# Nanobody design against a Corynebacterium RapZ C-terminal domain-containing protein

Target sequence: MITIISIGKKYDQPQPCDIHLDATEWPTPPPGHRKADGRHPAIQTSVLTRNPIIFEHLLLTAQFAQRLAQEQDQVTVVIECSEGIHRSVAGAEALLAYVTELGEEATVFHRDLGRRSA

Starting nanobody, numbered sequentially like the target: QVQLVESGGGLVQAGDSLRLSCAASGRTLSLIIMGWFRQAPGKERERVASIFTINGETDYADSVKGRFTISRDNAKRTLYLQMNTLKPEDTAVYYCAAEDFYKRLYWGQGTQVTVSS

Predicted complex (target, then binder):
Amino acid sequence: MITIISIGKKYDQPQPCDIHLDATEWPTPPPGHRKADGRHPAIQTSVLTRNPIIFEHLLLTAQFAQRLAQEQDQVTVVIECSEGIHRSVAGAEALLAYVTELGEEATVFHRDLGRRSA
Amino acid sequence: QVQLVESGGGLVQAGDSLRLSCAASGRTLSLIIMGWFRQAPGKERERVASIFTINGETDYADSVKGRFTISRDNAKRTLYLQMNTLKPEDTAVYYCAAEDFYKRLYWGQGTQVTVSS
Repeated sequence: MITIISIGKKYDQPQPCDIHLDATEWPTPPPGHRKADGRHPAIQTSVLTRNPIIFEHLLLTAQFAQRLAQEQDQVTVVIECSEGIHRSVAGAEALLAYVTELGEEATVFHRDLGRRSA
Repeated sequence: QVQLVESGGGLVQAGDSLRLSCAASGRTLSLIIMGWFRQAPGKERERVASIFTINGETDYADSVKGRFTISRDNAKRTLYLQMNTLKPEDTAVYYCAAEDFYKRLYWGQGTQVTVSS
């Protein structure tokens, strides 16, 4: 089982995990999209496609998580950005898609989505 | 390395429907965009439709919007183009195409679609 958790640095510290990704420096969504969160397709596209290395990073992470899942029952991946609304959420959704396509059982939890100030 | 193989082309009458398929094999997880292009005799190849692999977001050329639908079956690693209300001007060789996250382009061999009046 792979559990993927998105978080914001603005809030509580990361929980213990096997793999940690820092998405703080990933591109931010355009101003016209900021009312949505990283589960929205337009946010995912705007964040993830502006730097192709992000796709490679996520695919390699998914493959590493799959490798760890062969040795342990639970694998926890934490993806972190500043507020835990856009970048880390978009990355977590994309990572879920990758691990699922690799044939792994996975879940995603967006820790800080309910905590946005607007 | 990625291989793309199209199927489903043929000869049909105006107003008919066809569904094209594109089977992808190899390192398909590296693909970020897939799409369909077409080329009529004496014309430049044009984009018909595209889909982002990670979230399914689609885009269509104006000439096919509302008539054609692009979709992808992740489990079968197959791209589809449902073509409804076909017109003679849709006659072309249709190509499956894909782009990976290194900007490499992959093309299928093409499948002929002919729409008679």

All structures and binding outcomes here are computed predictions, with no experimental measurement behind them.

## Loop contacts around target F55 and T45

The first candidate, I32K/Y102S, comes out far behind the starting design in the prediction. In the starting binder, I32 of CDR1 rests against target F55, and Y102 of CDR3 hydrogen-bonds to target E56. Lysine brings a charge to a nonpolar contact, and serine is probably too short to reach the glutamate. The candidate has no reliable pose, so these explanations are inferences.

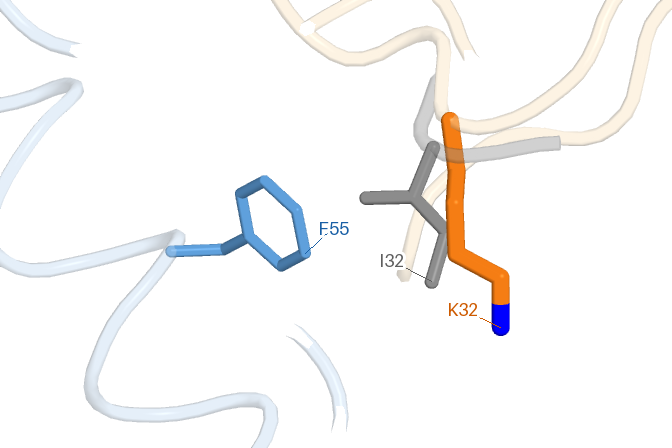
I32K beside target F55, with the old side chain in gray, the new one in orange and target residues in blue. Throughout, dashed lines are the polar contacts of just the one model drawn; a bond that most other predictions lack is treated as absent in the text.

E57I/F101I is a poorer predicted binder than the start, which remains the working design. Binder E57, in CDR2, hydrogen-bonds to target T45, which an isoleucine side chain cannot do. Binder F101, in CDR3, lies against target F55, E56 and L59, and isoleucine would reshape that contact. The candidate's placement is uncertain, and either substitution could be responsible.

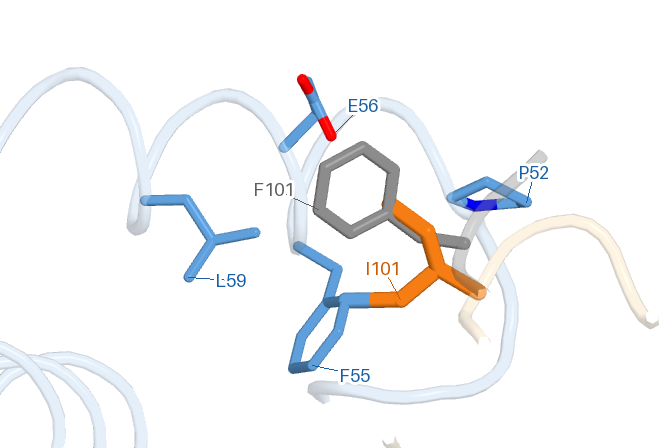
F101I with target P52, F55, E56 and L59.

## Binder L29 and the aromatic contacts

L29V/Y102F is expected to hurt badly. Binder L29, in CDR1, nestles against target L59, E101 and L102, and valine has less reach. Phenylalanine keeps the ring of binder Y102 but lacks the hydroxyl that can bond to target E56. Both changes look conservative, yet no dependable pose emerges.

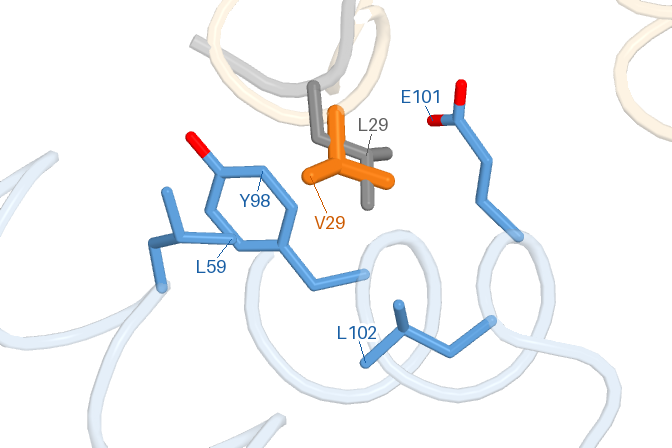
L29V among target L59, Y98, E101 and L102.

By the score, L29H/Y102F is also far inferior to the working design and cannot be placed with certainty. The tyrosine hydroxyl is again missing, and a polar ring now replaces the leucine that faces the target's leucines. The shared Y102F is a suspect, although it is never tested alone.

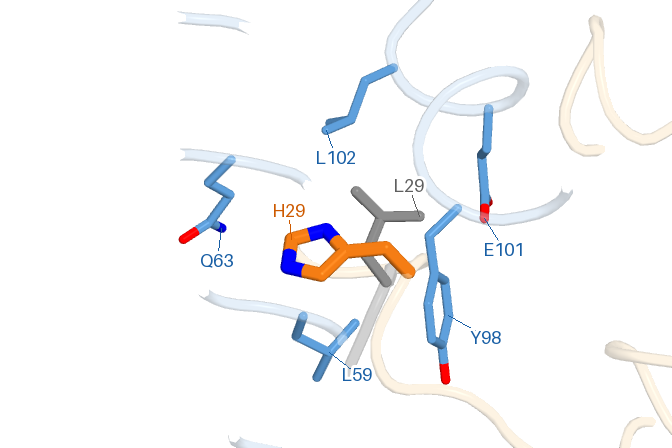
L29H with target L59, Q63, Y98, E101 and L102.

F52S/K103T is predicted to be very harmful. Binder F52, in CDR2, covers target T45 and T49, while binder K103, in CDR3, only grazes target P52. The binding mode becomes unclear. Losing the broad aromatic surface seems the likelier cause, given how little the lysine touches.

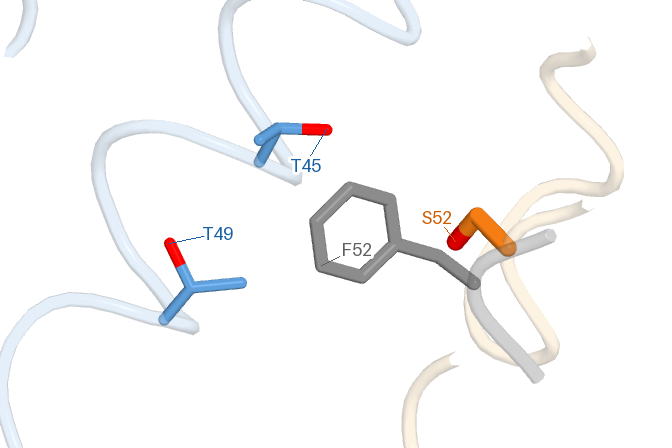
F52S next to target T45 and T49.

With L29V/F101V, the binder falls far behind in the prediction. Both original side chains lean on target L59, one from CDR1 and the other from CDR3. Shrinking them together may leave too little surface against this patch, though there is no trustworthy pose to confirm it.

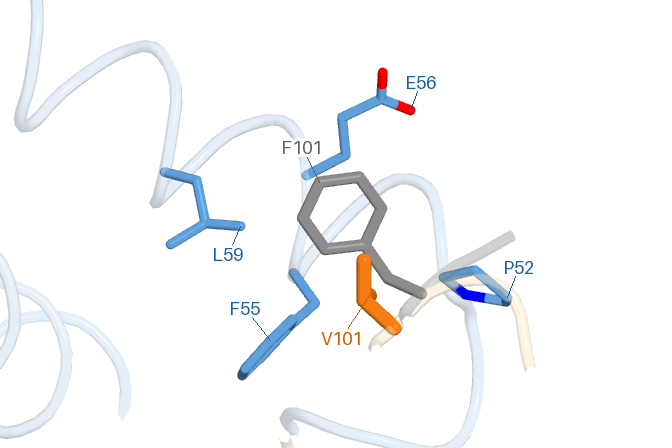
F101V with target P52, F55, E56 and L59.

L29Q/E57K is inferior by the score. Glutamine puts a polar amide where binder L29 meets target L59 and L102, and lysine reverses the charge of the binder residue that bonds to target T45. Either could disturb the fit, and the pose is unresolved.

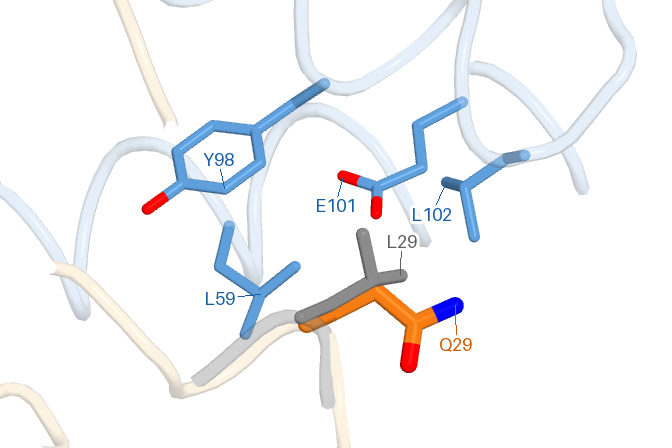
L29Q near target L59, Y98, E101 and L102.

## CDR1 and CDR3 beside target F55 and L59

S30T/F101R makes a much poorer predicted binder, with no settled pose. Binder S30, in CDR1, merely brushes target L59, so threonine seems a modest change. Arginine could in principle pair with target E56, but it also brings a charge to target F55 and L59, which plausibly prefer a nonpolar partner.

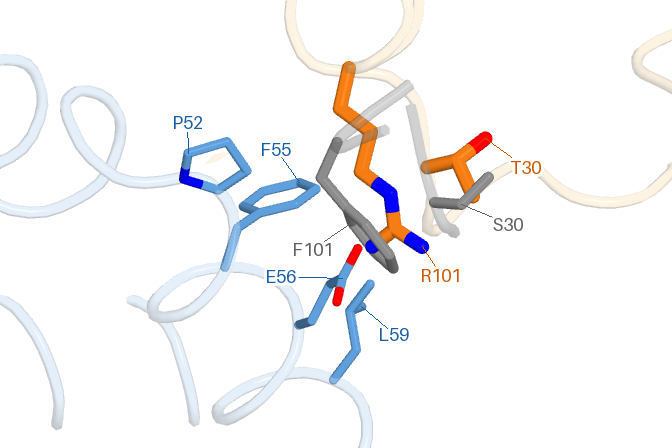
S30T/F101R with target P52, F55, E56 and L59.

I32M/F101Y is expected to hurt. Both original binder residues touch target F55. Methionine is longer and more flexible than isoleucine, and tyrosine adds a hydroxyl that needs room and a partner. The model cannot position this candidate reliably, which suggests that keeping a similar chemistry is not enough.

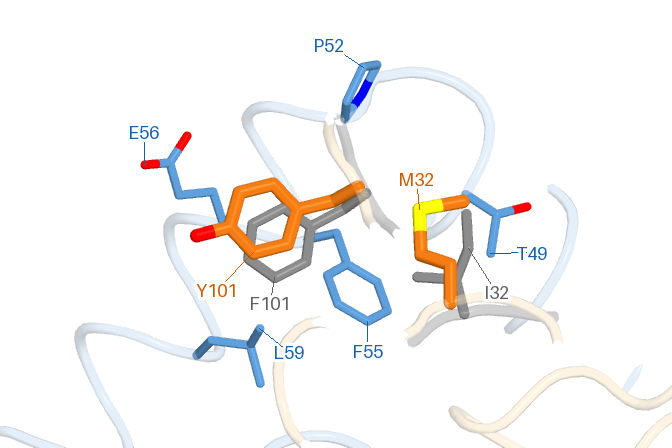
I32M/F101Y with target T49, P52, F55, E56 and L59.

The prediction puts L29H/Y102R well behind the working design. Histidine again makes the binder's contact with the target leucines more polar. Arginine might have replaced the tyrosine's hydrogen bond to target E56 with a salt bridge, but no credible pose appears, and the opposite charge does not rescue this pair.

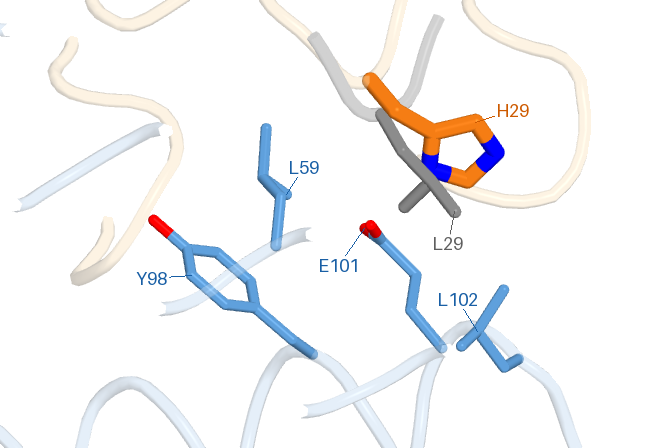
L29H facing target L59, Y98, E101 and L102.

L29F/I32S is predicted to be harmless, about level with the working design, and is not carried forward. Binder F29 keeps the leucine's partners and also reaches target F55 and Y98, while S32 makes no lasting contact.

The pose shifts. Binder R27 gains a salt bridge to target E56, binder S30 meets target F55, and binder F101 meets target T49. In CDR2, F52 leaves target T45, I54 leaves target F55, and N55 loses its hydrogen bond to the backbone of target P41. The gains and losses appear to cancel.

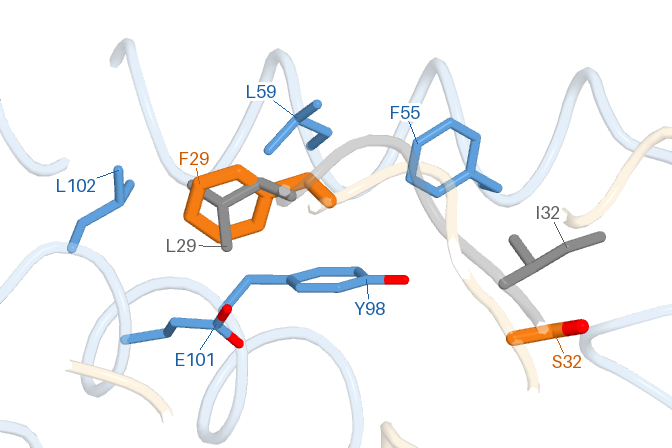
L29F/I32S with target F55, L59, Y98, E101 and L102.

E99T/F101V comes out ahead in the prediction and becomes the working design. Binder position 99, in CDR3, has no steady contact with the target before or after. Binder V101 sits against target L48 and F55, giving up the phenylalanine's contacts with E56 and L59.

Here too the binder moves. Its R27 forms a salt bridge with target E56, and its L29 trades target L59 for F55 and Y98. Binder I32 leaves target F55, and binder F52 leaves target T45. The smaller valine may allow this new seating, but the same substitution fared badly alongside L29V. Its effect therefore seems to depend on context, and it cannot be credited separately from E99T.

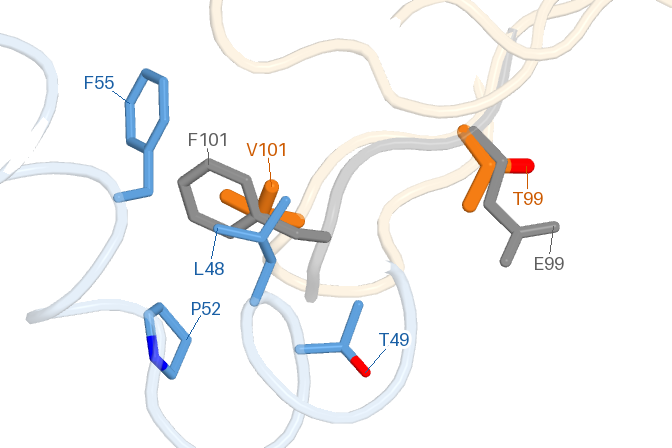
E99T/F101V with target L48, T49, P52 and F55, the old binder laid onto the new pose.

## CDR2 and the neighboring loops

G56N/E57D is predicted to be strongly harmful relative to the new working design. Binder G56 has no stable target contact, and binder E57 now lies against target P41. Aspartate shortens that side chain, while replacing glycine may restrict the backbone shapes open to CDR2. With no convincing pose, the cause stays uncertain.

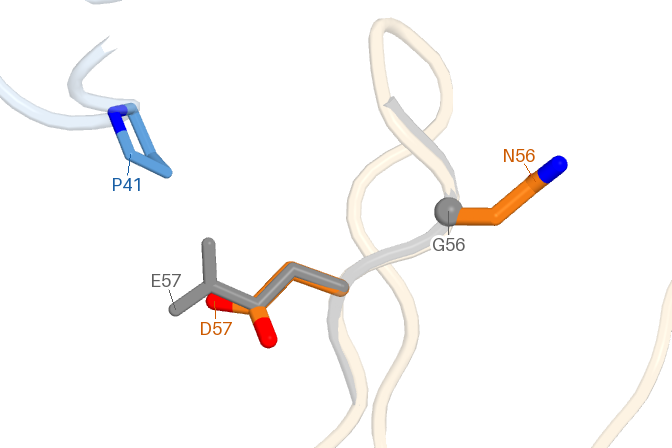
G56N/E57D near target P41, the variant laid onto the earlier design's pose.

E57D/L105D is a better predicted binder, and both substitutions join the working design. Binder D57 only skims target P41, and binder position 105, in CDR3, makes no steady contact as either leucine or aspartate. The contacts do not explain the gain. Since E57D is tolerated here, G56N becomes the likelier cause of the previous loss.

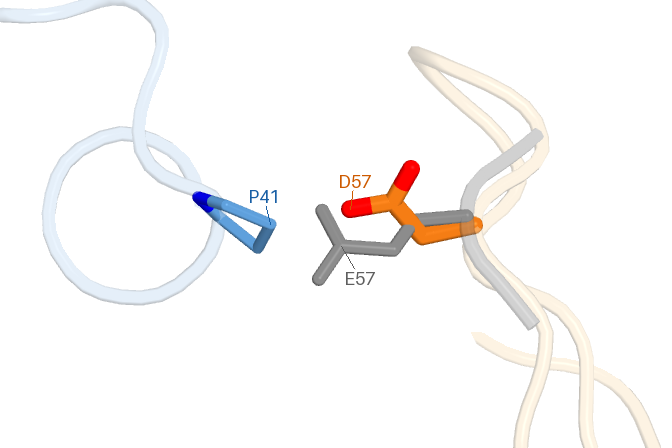
E57D beside target P41.

I54H/V101W is far inferior to this working design by the score. Binder I54, in CDR2, fits against target Q44, E93 and A94, and binder V101 against target L48 and F55. Histidine is more polar than isoleucine, and tryptophan is much bulkier than valine. The rings may crowd sites suited to compact, branched side chains, though the pose is too uncertain to show it.

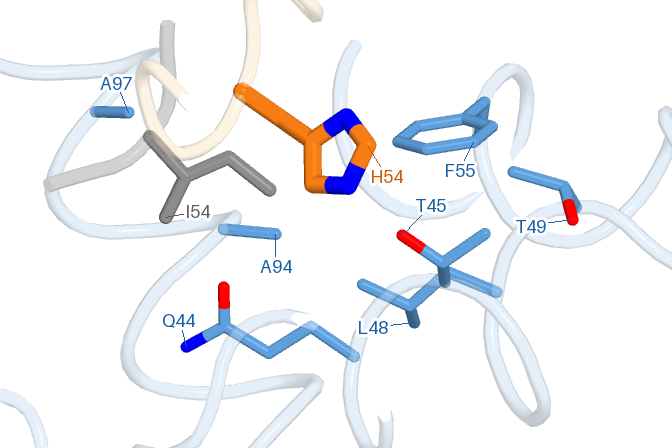
I54H with target Q44, T45, L48, T49, F55, A94 and A97.

S30M/Y102S is expected to hurt severely and yields no reliable pose. Binder S30 already touches target F55, so methionine may not have room. Binder Y102 rests on target P52 and hydrogen-bonds to target E56, and serine would probably forfeit both interactions.

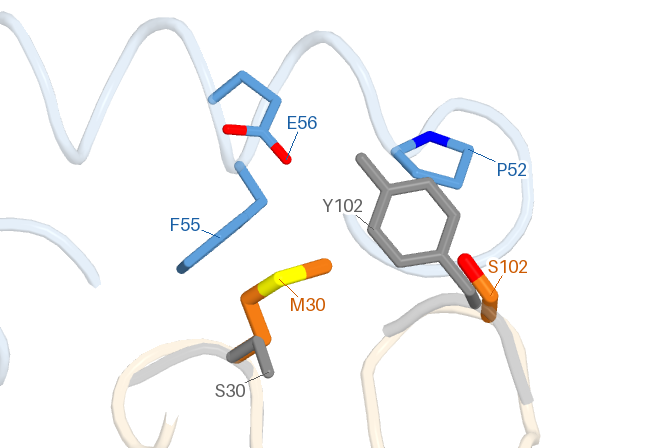
S30M/Y102S with target P52, F55 and E56, the variant laid onto the earlier design's pose.

## The whole interface

The best design overall carries E57D/E99T/F101V/L105D. It is far superior to the start in the prediction, and its interface is modelled with confidence.

Final nanobody: QVQLVESGGGLVQAGDSLRLSCAASGRTLSLIIMGWFRQAPGKERERVASIFTINGDTDYADSVKGRFTISRDNAKRTLYLQMNTLKPEDTAVYYCAATDVYKRDYWGQGTQVTVSS

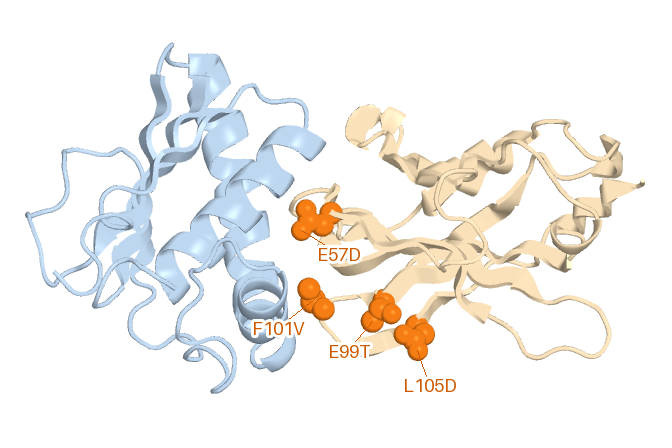
The final complex, with the target in pale blue, the binder in pale orange and side chains that differ from the start as orange spheres.

## What the target wants from a binder

The predictions favor nonpolar cover for the helical surface around target F55. Binder L29 spans target F55, Y98, E101 and L102, with the small S30 also touching F55. Phenylalanine at binder position 29 is tolerated alongside I32S, whereas every candidate with valine, histidine or glutamine there loses ground. At binder position 101, the favored design has a compact valine against target L48 and F55, adopted together with E99T.

Polar partners surround this patch. Target E56 takes a salt bridge from binder R27 and a hydrogen bond from binder Y102, whose ring also covers target P52. Target E101 pairs with R72 of the binder framework and touches its N74. In CDR2, the aromatic F52 covers target P41 and Q44, and the branched I54 meets target Q44, E93 and A94. In CDR3, K103 lies against target T49.

The predictions argue against replacing binder Y102, F52, I54 or G56, and against placing arginine or tryptophan at binder position 101. Every substitution is tested as part of a pair, so these cautions are provisional. They also hold only in context, since both F101V and E57D appear in losing candidates as well as in the design the predictions favor most.